# Designing a minibinder against the T90–D98 strand of HmoA

The residue that gives this site its character is an arginine near the start of a target strand, with mostly greasy neighbours further along. A binder has to live beside that positive charge while also covering the oily side chains. The target is HmoA from Paenibacillus, a heme-degrading monooxygenase, an enzyme that breaks heme down. Every structure and every binding effect described here is a computed prediction, not a laboratory measurement.

Target sequence: MNNESIHHMIIFSLQHEAGSEAAEAFMRDAEHQLTKIPGVKQFRAFRLKPNNHMDYGISMVFDSQEDYAAYASHPLHDDFENLRWKREATRAMVIDYDY

Starting minibinder: EEEEEEIEVVLIEEQEKEFTVPERLLLKVLLQLLKLFIERTEEAREENGDNVFVMLHIRIKPKNGLVTIRVRTSIFFRGDDDDDRDRDRRRDRD

Modelled complex:
Amino acid sequence: MNNESIHHMIIFSLQHEAGSEAAEAFMRDAEHQLTKIPGVKQFRAFRLKPNNHMDYGISMVFDSQEDYAAYASHPLHDDFENLRWKREATRAMVIDYDY
Amino acid sequence: EEEEEEIEVVLIEEQEKEFTVPERLLLKVLLQLLKLFIERTEEAREENGDNVFVMLHIRIKPKNGLVTIRVRTSIFFRGDDDDDRDRDRRRDRD
């Protein structure tokens, strides 16, 4: 009944210089690890043009709130969040949009 | 889980608000939220140094010509605490 697709978008910067080996490794690791999680669809990882605020972005789509909630509590997500994201990100804007 | 000769990450501030606006005020609200986020990031770095991670999380739910917006701002500190004697120096100029 409800069409509650959720678009999950994150725009962020890392403590690493944009374009550096460490930043690029973070992006590859994020894609490799997060796309293993069931329910992740339309995953995109990208580098923003210079804009004085944010360097990188990630987006993905979930078909339901249930899929999104499962993603958010999945061990692979928690591992990435605790071992990489919280240690390496400096600023982030997360936008979730329900259709 | 390995030996963490690593930095601890601690949540030091979190605020959350939810509100509903009519029609197409969404863009105006988002622009204001972005401005506040940028300002809060600058303030957090002035207050805590560069070892902070400032995150803005916005959830947008359109329904019946309205949009409900939930906003959460979180600030994490990544202290290495190789010593804490500088904590009291809190810019305590003499």

## The site and the strand that lines it

The arginine is target R91. The binder's strand 2 runs alongside the target strand from T90 to D98, and the two are joined by backbone hydrogen bonds. Binder helix 1 lies over R91, M54 and H53 of the target, while binder strand 3 reaches the K86–A89 stretch. The starting design is the first current lead.

Trial 1 makes the substitutions F53D and P62S, both in binder strand 2. F53 lies against target W85, K86, A89, T90, R91 and A92, and P62 rests against target Y97. The predicted effect is strongly negative, and the current lead stays. The model no longer places the partners with any certainty, so there are no new contacts to interpret. A likely reason is that aspartate swaps a large aromatic surface for a small charged one, though P62S may contribute.

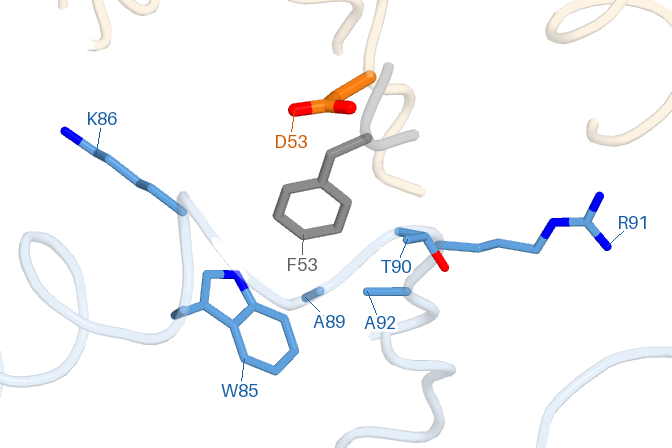
Close-up of F53D, with the old side chain in gray, the new one in orange and target residues W85, K86, A89, T90, R91 and A92 in blue. Throughout, dashed lines are the polar contacts of just the one model drawn; the text follows the consensus of the predictions, so the two can differ.

Trial 2 returns to F53 with F53G and adds L56V. In the current lead, L56 covers target M93 while its backbone pairs with A92 and V94. Predicted affinity falls, and neither substitution is kept. G53 only grazes target T90, and V56 keeps the backbone pairing but loses M93. The binder also shifts in the model, with I7 now meeting target R87 and F37 and I58 meeting M93. Lost side-chain bulk probably matters, but the two positions can't be separated.

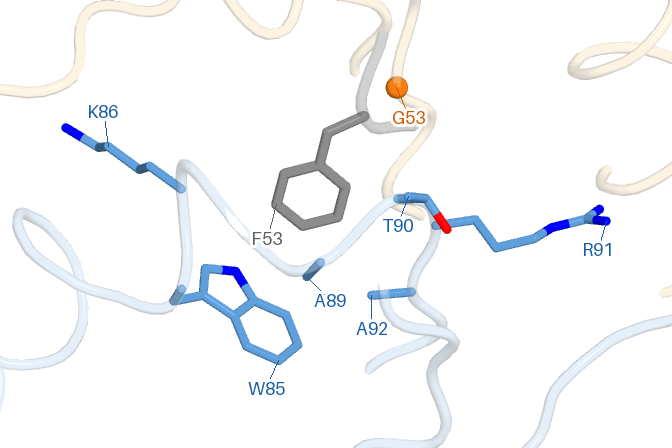
Close-up of F53G, with target residues W85, K86, A89, T90, R91 and A92.

Trial 3 combines M55D, L56F and R59Q, all in strand 2. M55 lies against target V94, L56 covers M93, and R59 hydrogen-bonds to Q65, touches D96 and forms a salt bridge with D98. The combination is predicted to be severely damaging, so the current lead is unchanged. D55 makes only slight contact with W85, A92 and V94, F56 still covers M93, and Q59 keeps D96 but loses both Q65 and D98. The missing charge pair with D98 is a plausible cause, as is an acid placed beside oily V94. The trial doesn't say which counts for more.

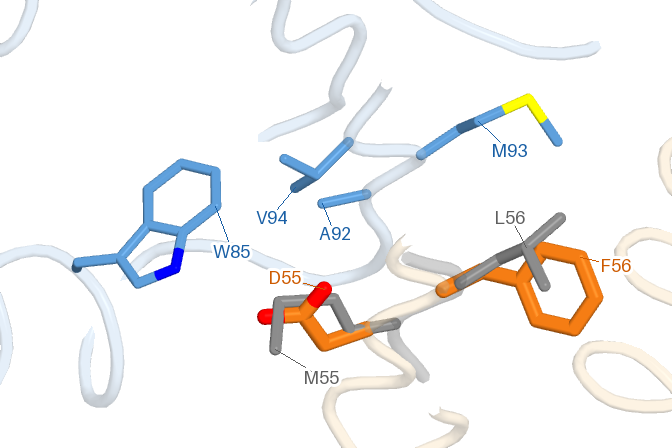
Close-up of L56F and M55D, with target residues W85, A92, M93 and V94.

## Strand 2 from end to end

Trial 4 pairs V54S, in strand 2, with D94V, in the loop at the binder's far end. V54 pairs through its backbone with target T90 and A92, and D94 has no lasting contact with the target. Predicted affinity rises, and both substitutions are carried forward into a new current lead. S54 keeps the same backbone pairing and V94 still touches nothing. Elsewhere the binder shifts: I7 reaches target R87, the R45 side chain hydrogen-bonds to the backbone of T90, and F53 lets go of K86. These contacts don't show which substitution helps, or why.

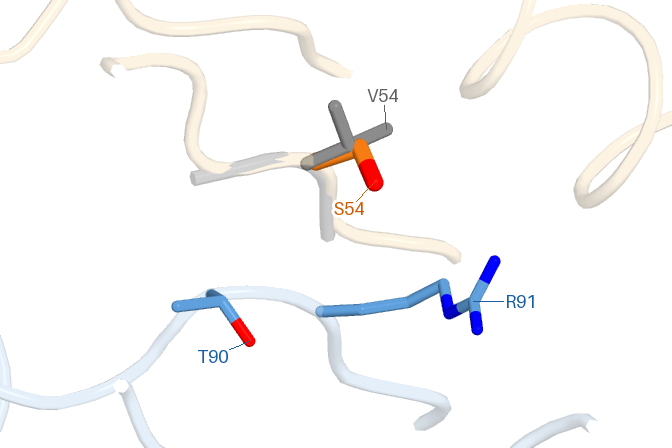
Close-up of V54S, with target residues T90 and R91.

Trial 5 tests L26A in helix 1 and K61L in strand 2. L26 lightly brushes target Y97, while K61 lies against target D98. The predicted effect is strongly negative, and the lead from trial 4 stands. A26 has no lasting contact and L61 only grazes D98. Nearby, I60 loses its backbone bond to D98 and P62 loses Y97. Leucine has no charge to offer the acidic D98, which may be part of the problem, but L26A is not ruled out.

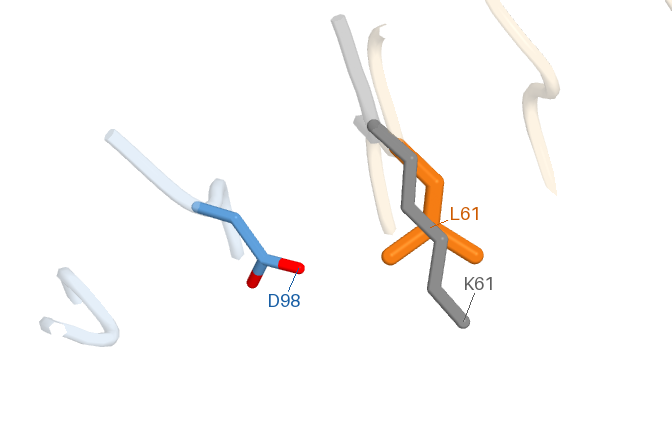
Close-up of K61L, with target residue D98.

Trial 6 brings together E5Q, E42R and L56R. E5 grazes target R87, E42 has no lasting contact in the current lead, and L56 covers target M93. The modelled interaction gets weaker, and the lead is kept. Q5 grazes L83 and R87, R42 still touches nothing for long, and R56 holds its backbone pairing but leaves M93, which I58 now meets. A charged side chain is probably a poor match for oily M93, although three changes share the result.

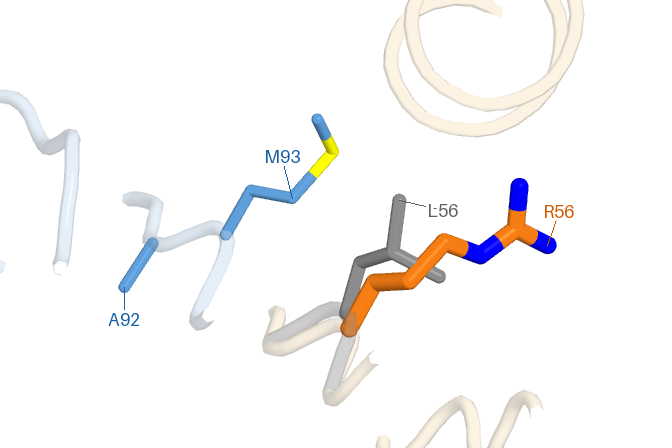
Close-up of L56R, with target residues A92 and M93.

Trial 7 tries E42W and S54Y. E42 is again without lasting contact, and S54 pairs through its backbone with target T90 and A92. The pair is predicted to be damaging, so neither goes forward. W42 finds no partner and Y54 keeps the pairing, but R45 loses its bond to the T90 backbone and the binder's D92 comes close to target E81, which has the same charge. Tyrosine's bulk may disturb this spot, though W42 could be to blame as well.

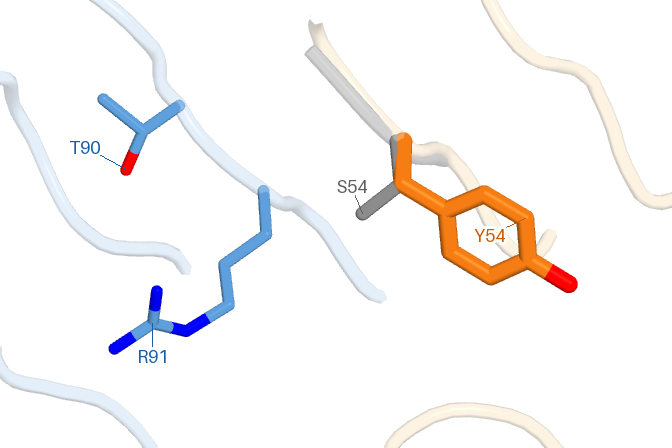
Close-up of S54Y, with target residues T90 and R91.

## Helix 1 and the outer strands

Trial 8 makes V9L in strand 1 and F37L in helix 1. V9 lies against target K86, and F37 against R91 and A92. Predicted affinity is essentially unchanged, and the current lead remains. L9 keeps K86, and L37 keeps R91 but drops A92. Three helix 1 leucines gain contacts, L26 with Y97, L30 with M93 and L34 with M54, while R45 loses the T90 backbone. One oily side chain replacing another probably explains the small effect.

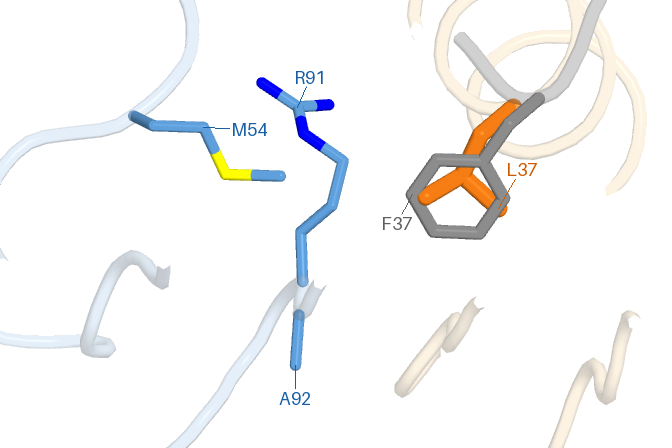
Close-up of F37L, with target residues M54, R91 and A92.

Trial 9 repeats V9L and adds L34K in helix 1 and R78K in strand 3. V9 touches target K86, L34 covers M93, and the R78 side chain hydrogen-bonds to the backbone of K86 and A89. The modelled interaction gets stronger, and all three substitutions join the current lead. L9 stays on K86. K34 still touches M93 and now hydrogen-bonds to N52, including its backbone. K78 bonds to the backbone of K86, R87 and A89, while F37 loses R91. The added polar contacts with N52 are a reasonable explanation, but credit can't be divided among the three.

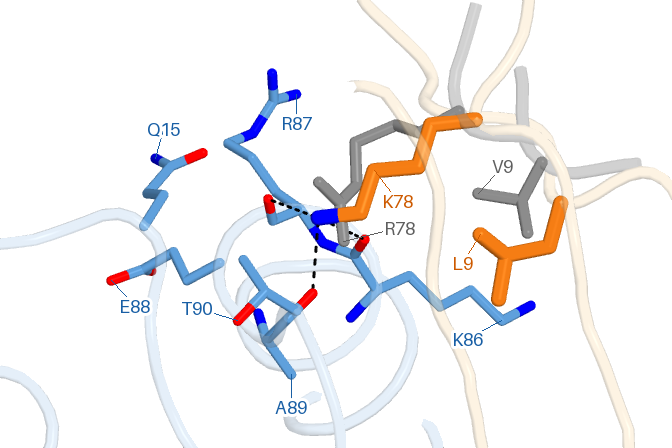
Close-up of R78K and V9L, with target residues Q15, K86, R87, E88, A89 and T90.

Trial 10 changes I38K, S54N and K78S. I38 lies against target H53 and R91, S54 pairs with T90 and A92, and K78 holds the K86–A89 backbone. The predicted effect is strongly negative, so the lead from trial 9 stays. K38 touches N52 and H53 but not R91, N54 keeps only the A92 pairing, and S78 reaches nothing. K34 also loses the N52 backbone, while T41 gains H53. Serine is probably too short to do lysine's work at position 78, though the other two changes may add to the damage.

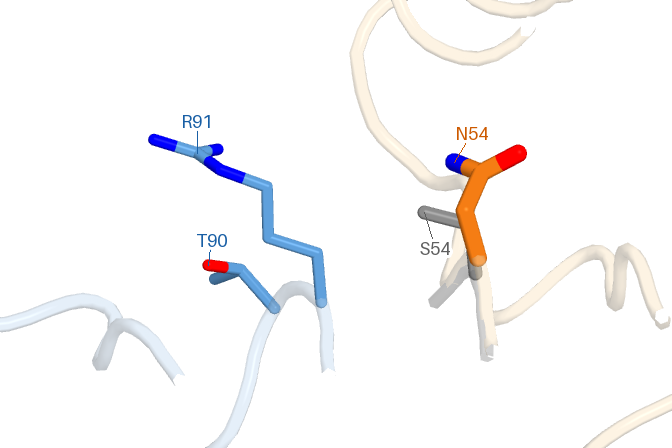
Close-up of S54N, with target residues T90 and R91.

## The strand 2 side chains over M93, V94 and Y97

Trial 11 substitutes L56M and R93S. L56 covers target M93, and R93, in the binder's end loop, has no lasting contact. The pair is predicted to be tolerated with no real change, and the lead stays. M56 keeps every contact of L56, S93 touches nothing, and F37 gains M54, R91 and M93. Methionine is about as large and oily as leucine, which fits the result.

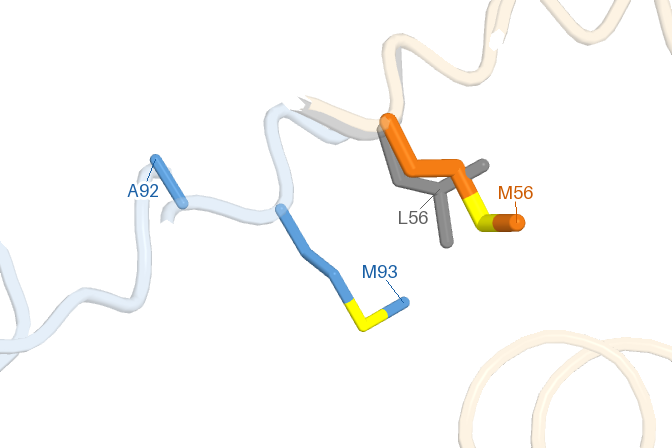
Close-up of L56M, with target residues A92 and M93.

Trial 12 takes M55Y and I60V. M55 grazes target A92 and V94, while I60 rests against Y97 and pairs with D96 and D98. The predicted effect is neutral, and the lead is unchanged. Y55 settles against V94, V60 keeps all of I60's contacts, and I58 gains I95. Valine is smaller but still oily, which probably suffices beside Y97.

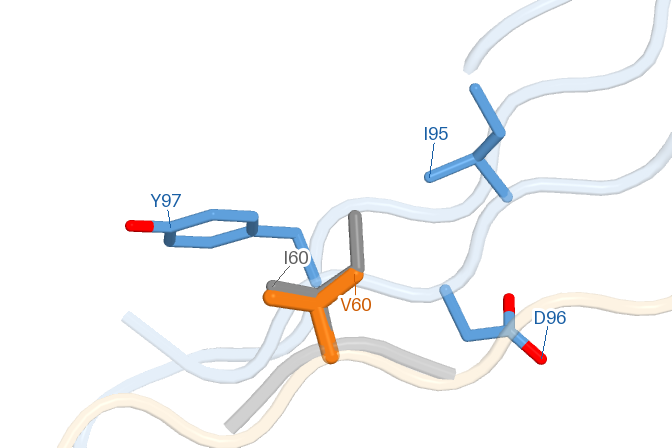
Close-up of I60V, with target residues I95, D96 and Y97.

Trial 13 joins E4N with M55Y and L56M. E4, in the opening loop, has no lasting contact; M55 grazes target A92 and V94, and L56 covers M93. Predicted affinity barely moves, so the current lead holds. N4 grazes L83, Y55 rests on V94, and M56 matches L56. Binder E23 gains a hydrogen bond to Y97, and F37 gains M54 and R91. These gains bring no predicted benefit, and the contacts don't say why.

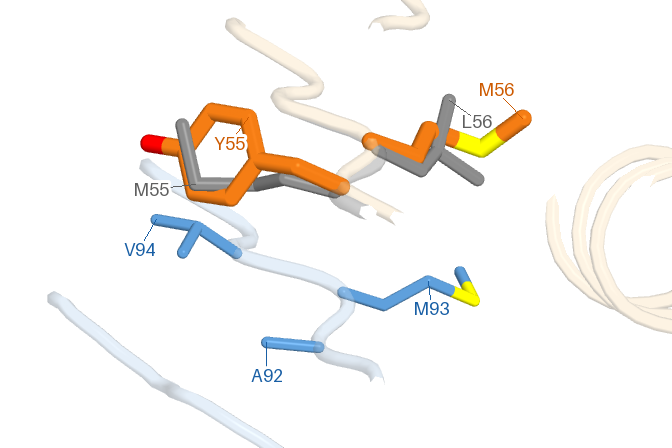
Close-up of L56M and M55Y, with target residues A92, M93 and V94.

Trial 14 applies F37L and I60V. F37 touches target A92, and I60 rests on Y97. Again the pair is predicted to be tolerated, without improving on the lead. L37 meets M54, R91 and M93, and V60 keeps the old contacts. E23 bonds to Y97, and L30 reaches M93 and I95. Both swaps keep an oily side chain, a likely reason for the flat result.

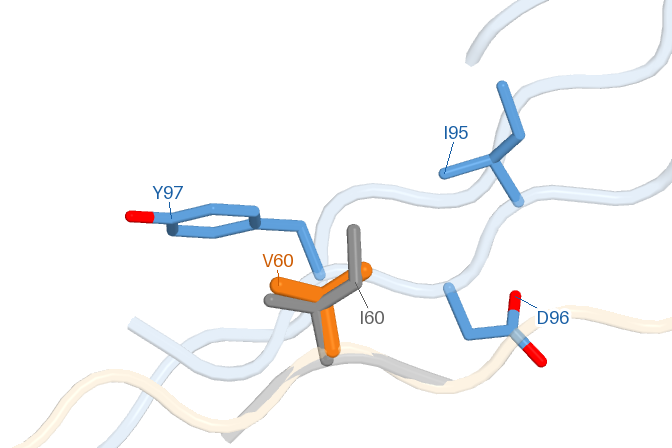
Close-up of I60V, with target residues I95, D96 and Y97.

Trial 15 sets I60V beside two loop changes, E4N and D80K. I60 has its usual place on target Y97, and neither E4 nor D80 has a lasting contact. The modelled interaction is about as strong as before, and the lead stays. V60 repeats I60's contacts, while N4 and K80 touch nothing. Binder R89 approaches K86 and binder D92 approaches E81, both like-charged pairs, though the D92 backbone also bonds to W85. Altered loop residues that never meet the target would be expected to matter little.

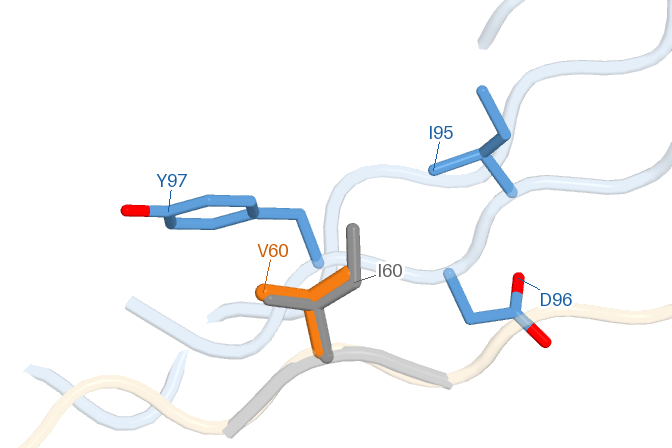
Close-up of I60V, with target residues I95, D96 and Y97.

Trial 16 combines E6P, I60V and D83E. Only I60 touches the target beforehand, through Y97, D96 and D98. No meaningful change is predicted, and the lead is kept. P6 now rests against target N82, V60 holds its place, and E83 stays out of contact. D83E keeps the same charge, so little effect is unsurprising there.

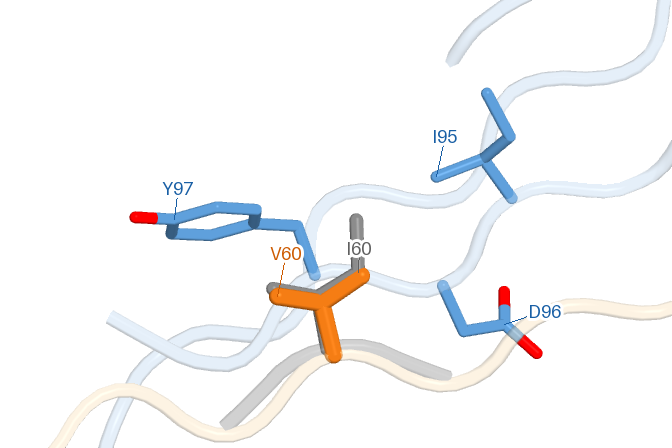
Close-up of I60V, with target residues I95, D96 and Y97.

## Back to the K86–T90 end, and the remaining positions

Trial 17 introduces L30E, S54R and K78D. L30 grazes target M93, S54 pairs with T90 and A92, and K78 bonds to the backbone of K86, R87 and A89. The combination is predicted to be severely damaging, and the lead stands. E30 hydrogen-bonds to Y97, but R54 keeps only A92 and D78 touches nothing. L9 loses K86, and F53 loses W85 and A92, against small gains by F37 at M54 and I58 at I95. Aspartate is much shorter than lysine, which may explain the empty spot at 78, but the three effects are entangled.

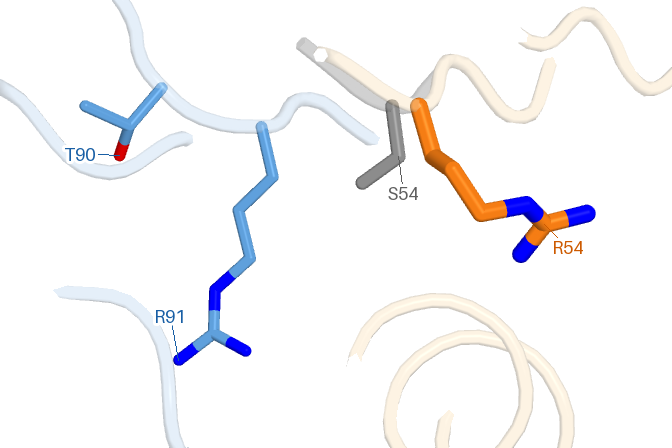
Close-up of S54R, with target residues T90 and R91.

Trial 18 tests R24E, T41S and I60V. R24 has no lasting contact, T41 grazes target R91, and I60 rests on Y97. Predicted affinity stays level, and so does the lead. E24 touches nothing, S41 hydrogen-bonds to R91, V60 matches I60, and F37 regains R91. Serine and threonine are both small and polar, so a mild effect is plausible.

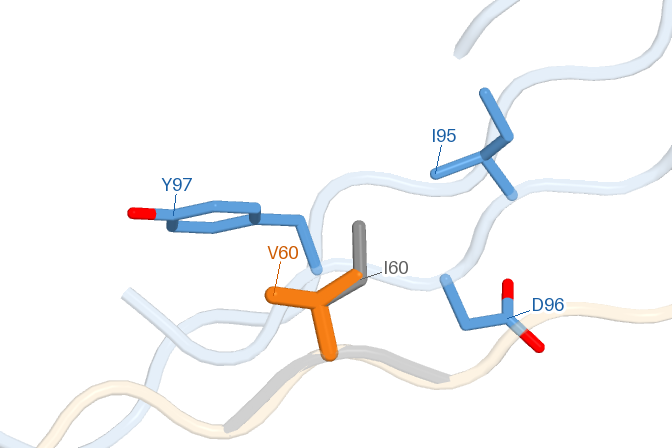
Close-up of I60V, with target residues I95, D96 and Y97.

Trial 19 makes V10A in strand 1 and M55Y in strand 2. V10 has no lasting contact, and M55 grazes target A92 and V94. The result is predicted to be neutral, and nothing is carried forward. A10 touches nothing, Y55 rests on V94, E23 bonds to Y97, and K78 also lies against R87. Tyrosine's broader surface fits its fuller contact with V94, but that brings no predicted gain.

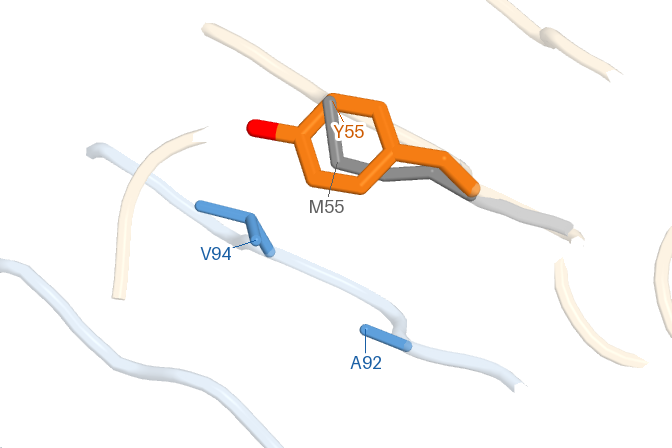
Close-up of M55Y, with target residues A92 and V94.

## The complete complex

The best design overall is the lead set in trial 9. It differs from the start by V9L, L34K, V54S, R78K and D94V, and its predicted affinity is higher.

Final minibinder: EEEEEEIELVLIEEQEKEFTVPERLLLKVLLQLKKLFIERTEEAREENGDNVFSMLHIRIKPKNGLVTIRVRTSIFFKGDDDDDRDRDRRRDRV

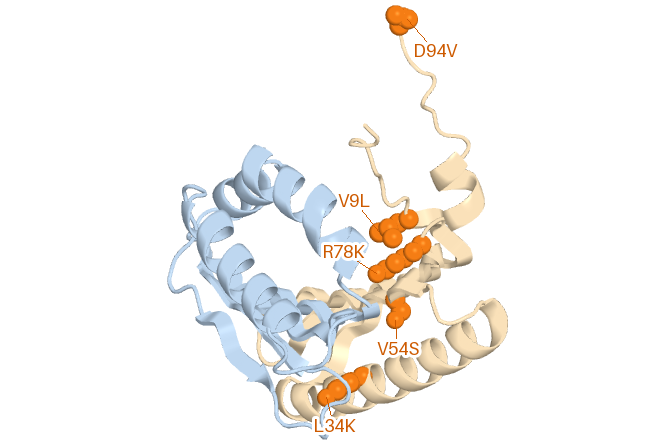
The whole final complex, with the target in pale blue, the binder in pale orange and the side chains that differ from the start as orange spheres.

## What this target wants from a binder

The predictions favor a strand that pairs with target T90–D98 and carries the right side chains along it. Position 53 appears to want a large aromatic: both glycine and aspartate there come with losses, though always alongside another change. Position 56 wants an oily side chain over M93. Leucine and methionine serve equally well, while valine, phenylalanine and arginine appear only in losing combinations. Position 55 accepts methionine or tyrosine near V94, and aspartate there is suspect. Position 60 accepts isoleucine or valine beside Y97.

At the acidic end, keeping R59 and K61 near D96 and D98 looks prudent, since the trials that remove either charge fare far worse, again in company. Position 54 sits well as serine, and the larger tyrosine, asparagine and arginine all come with losses.

Around this strand, position 78 favors a long, positive side chain that can reach the K86–A89 backbone. Arginine and lysine both do so, whereas serine and aspartate lose the contact. Lysine at position 34 is a promising partner for N52, although its benefit is never isolated. Position 37 accepts phenylalanine or leucine near R91. Above all, the predictions advise against putting acids or very small residues where the lead has an oily side chain, and against shortening the side chain at position 78.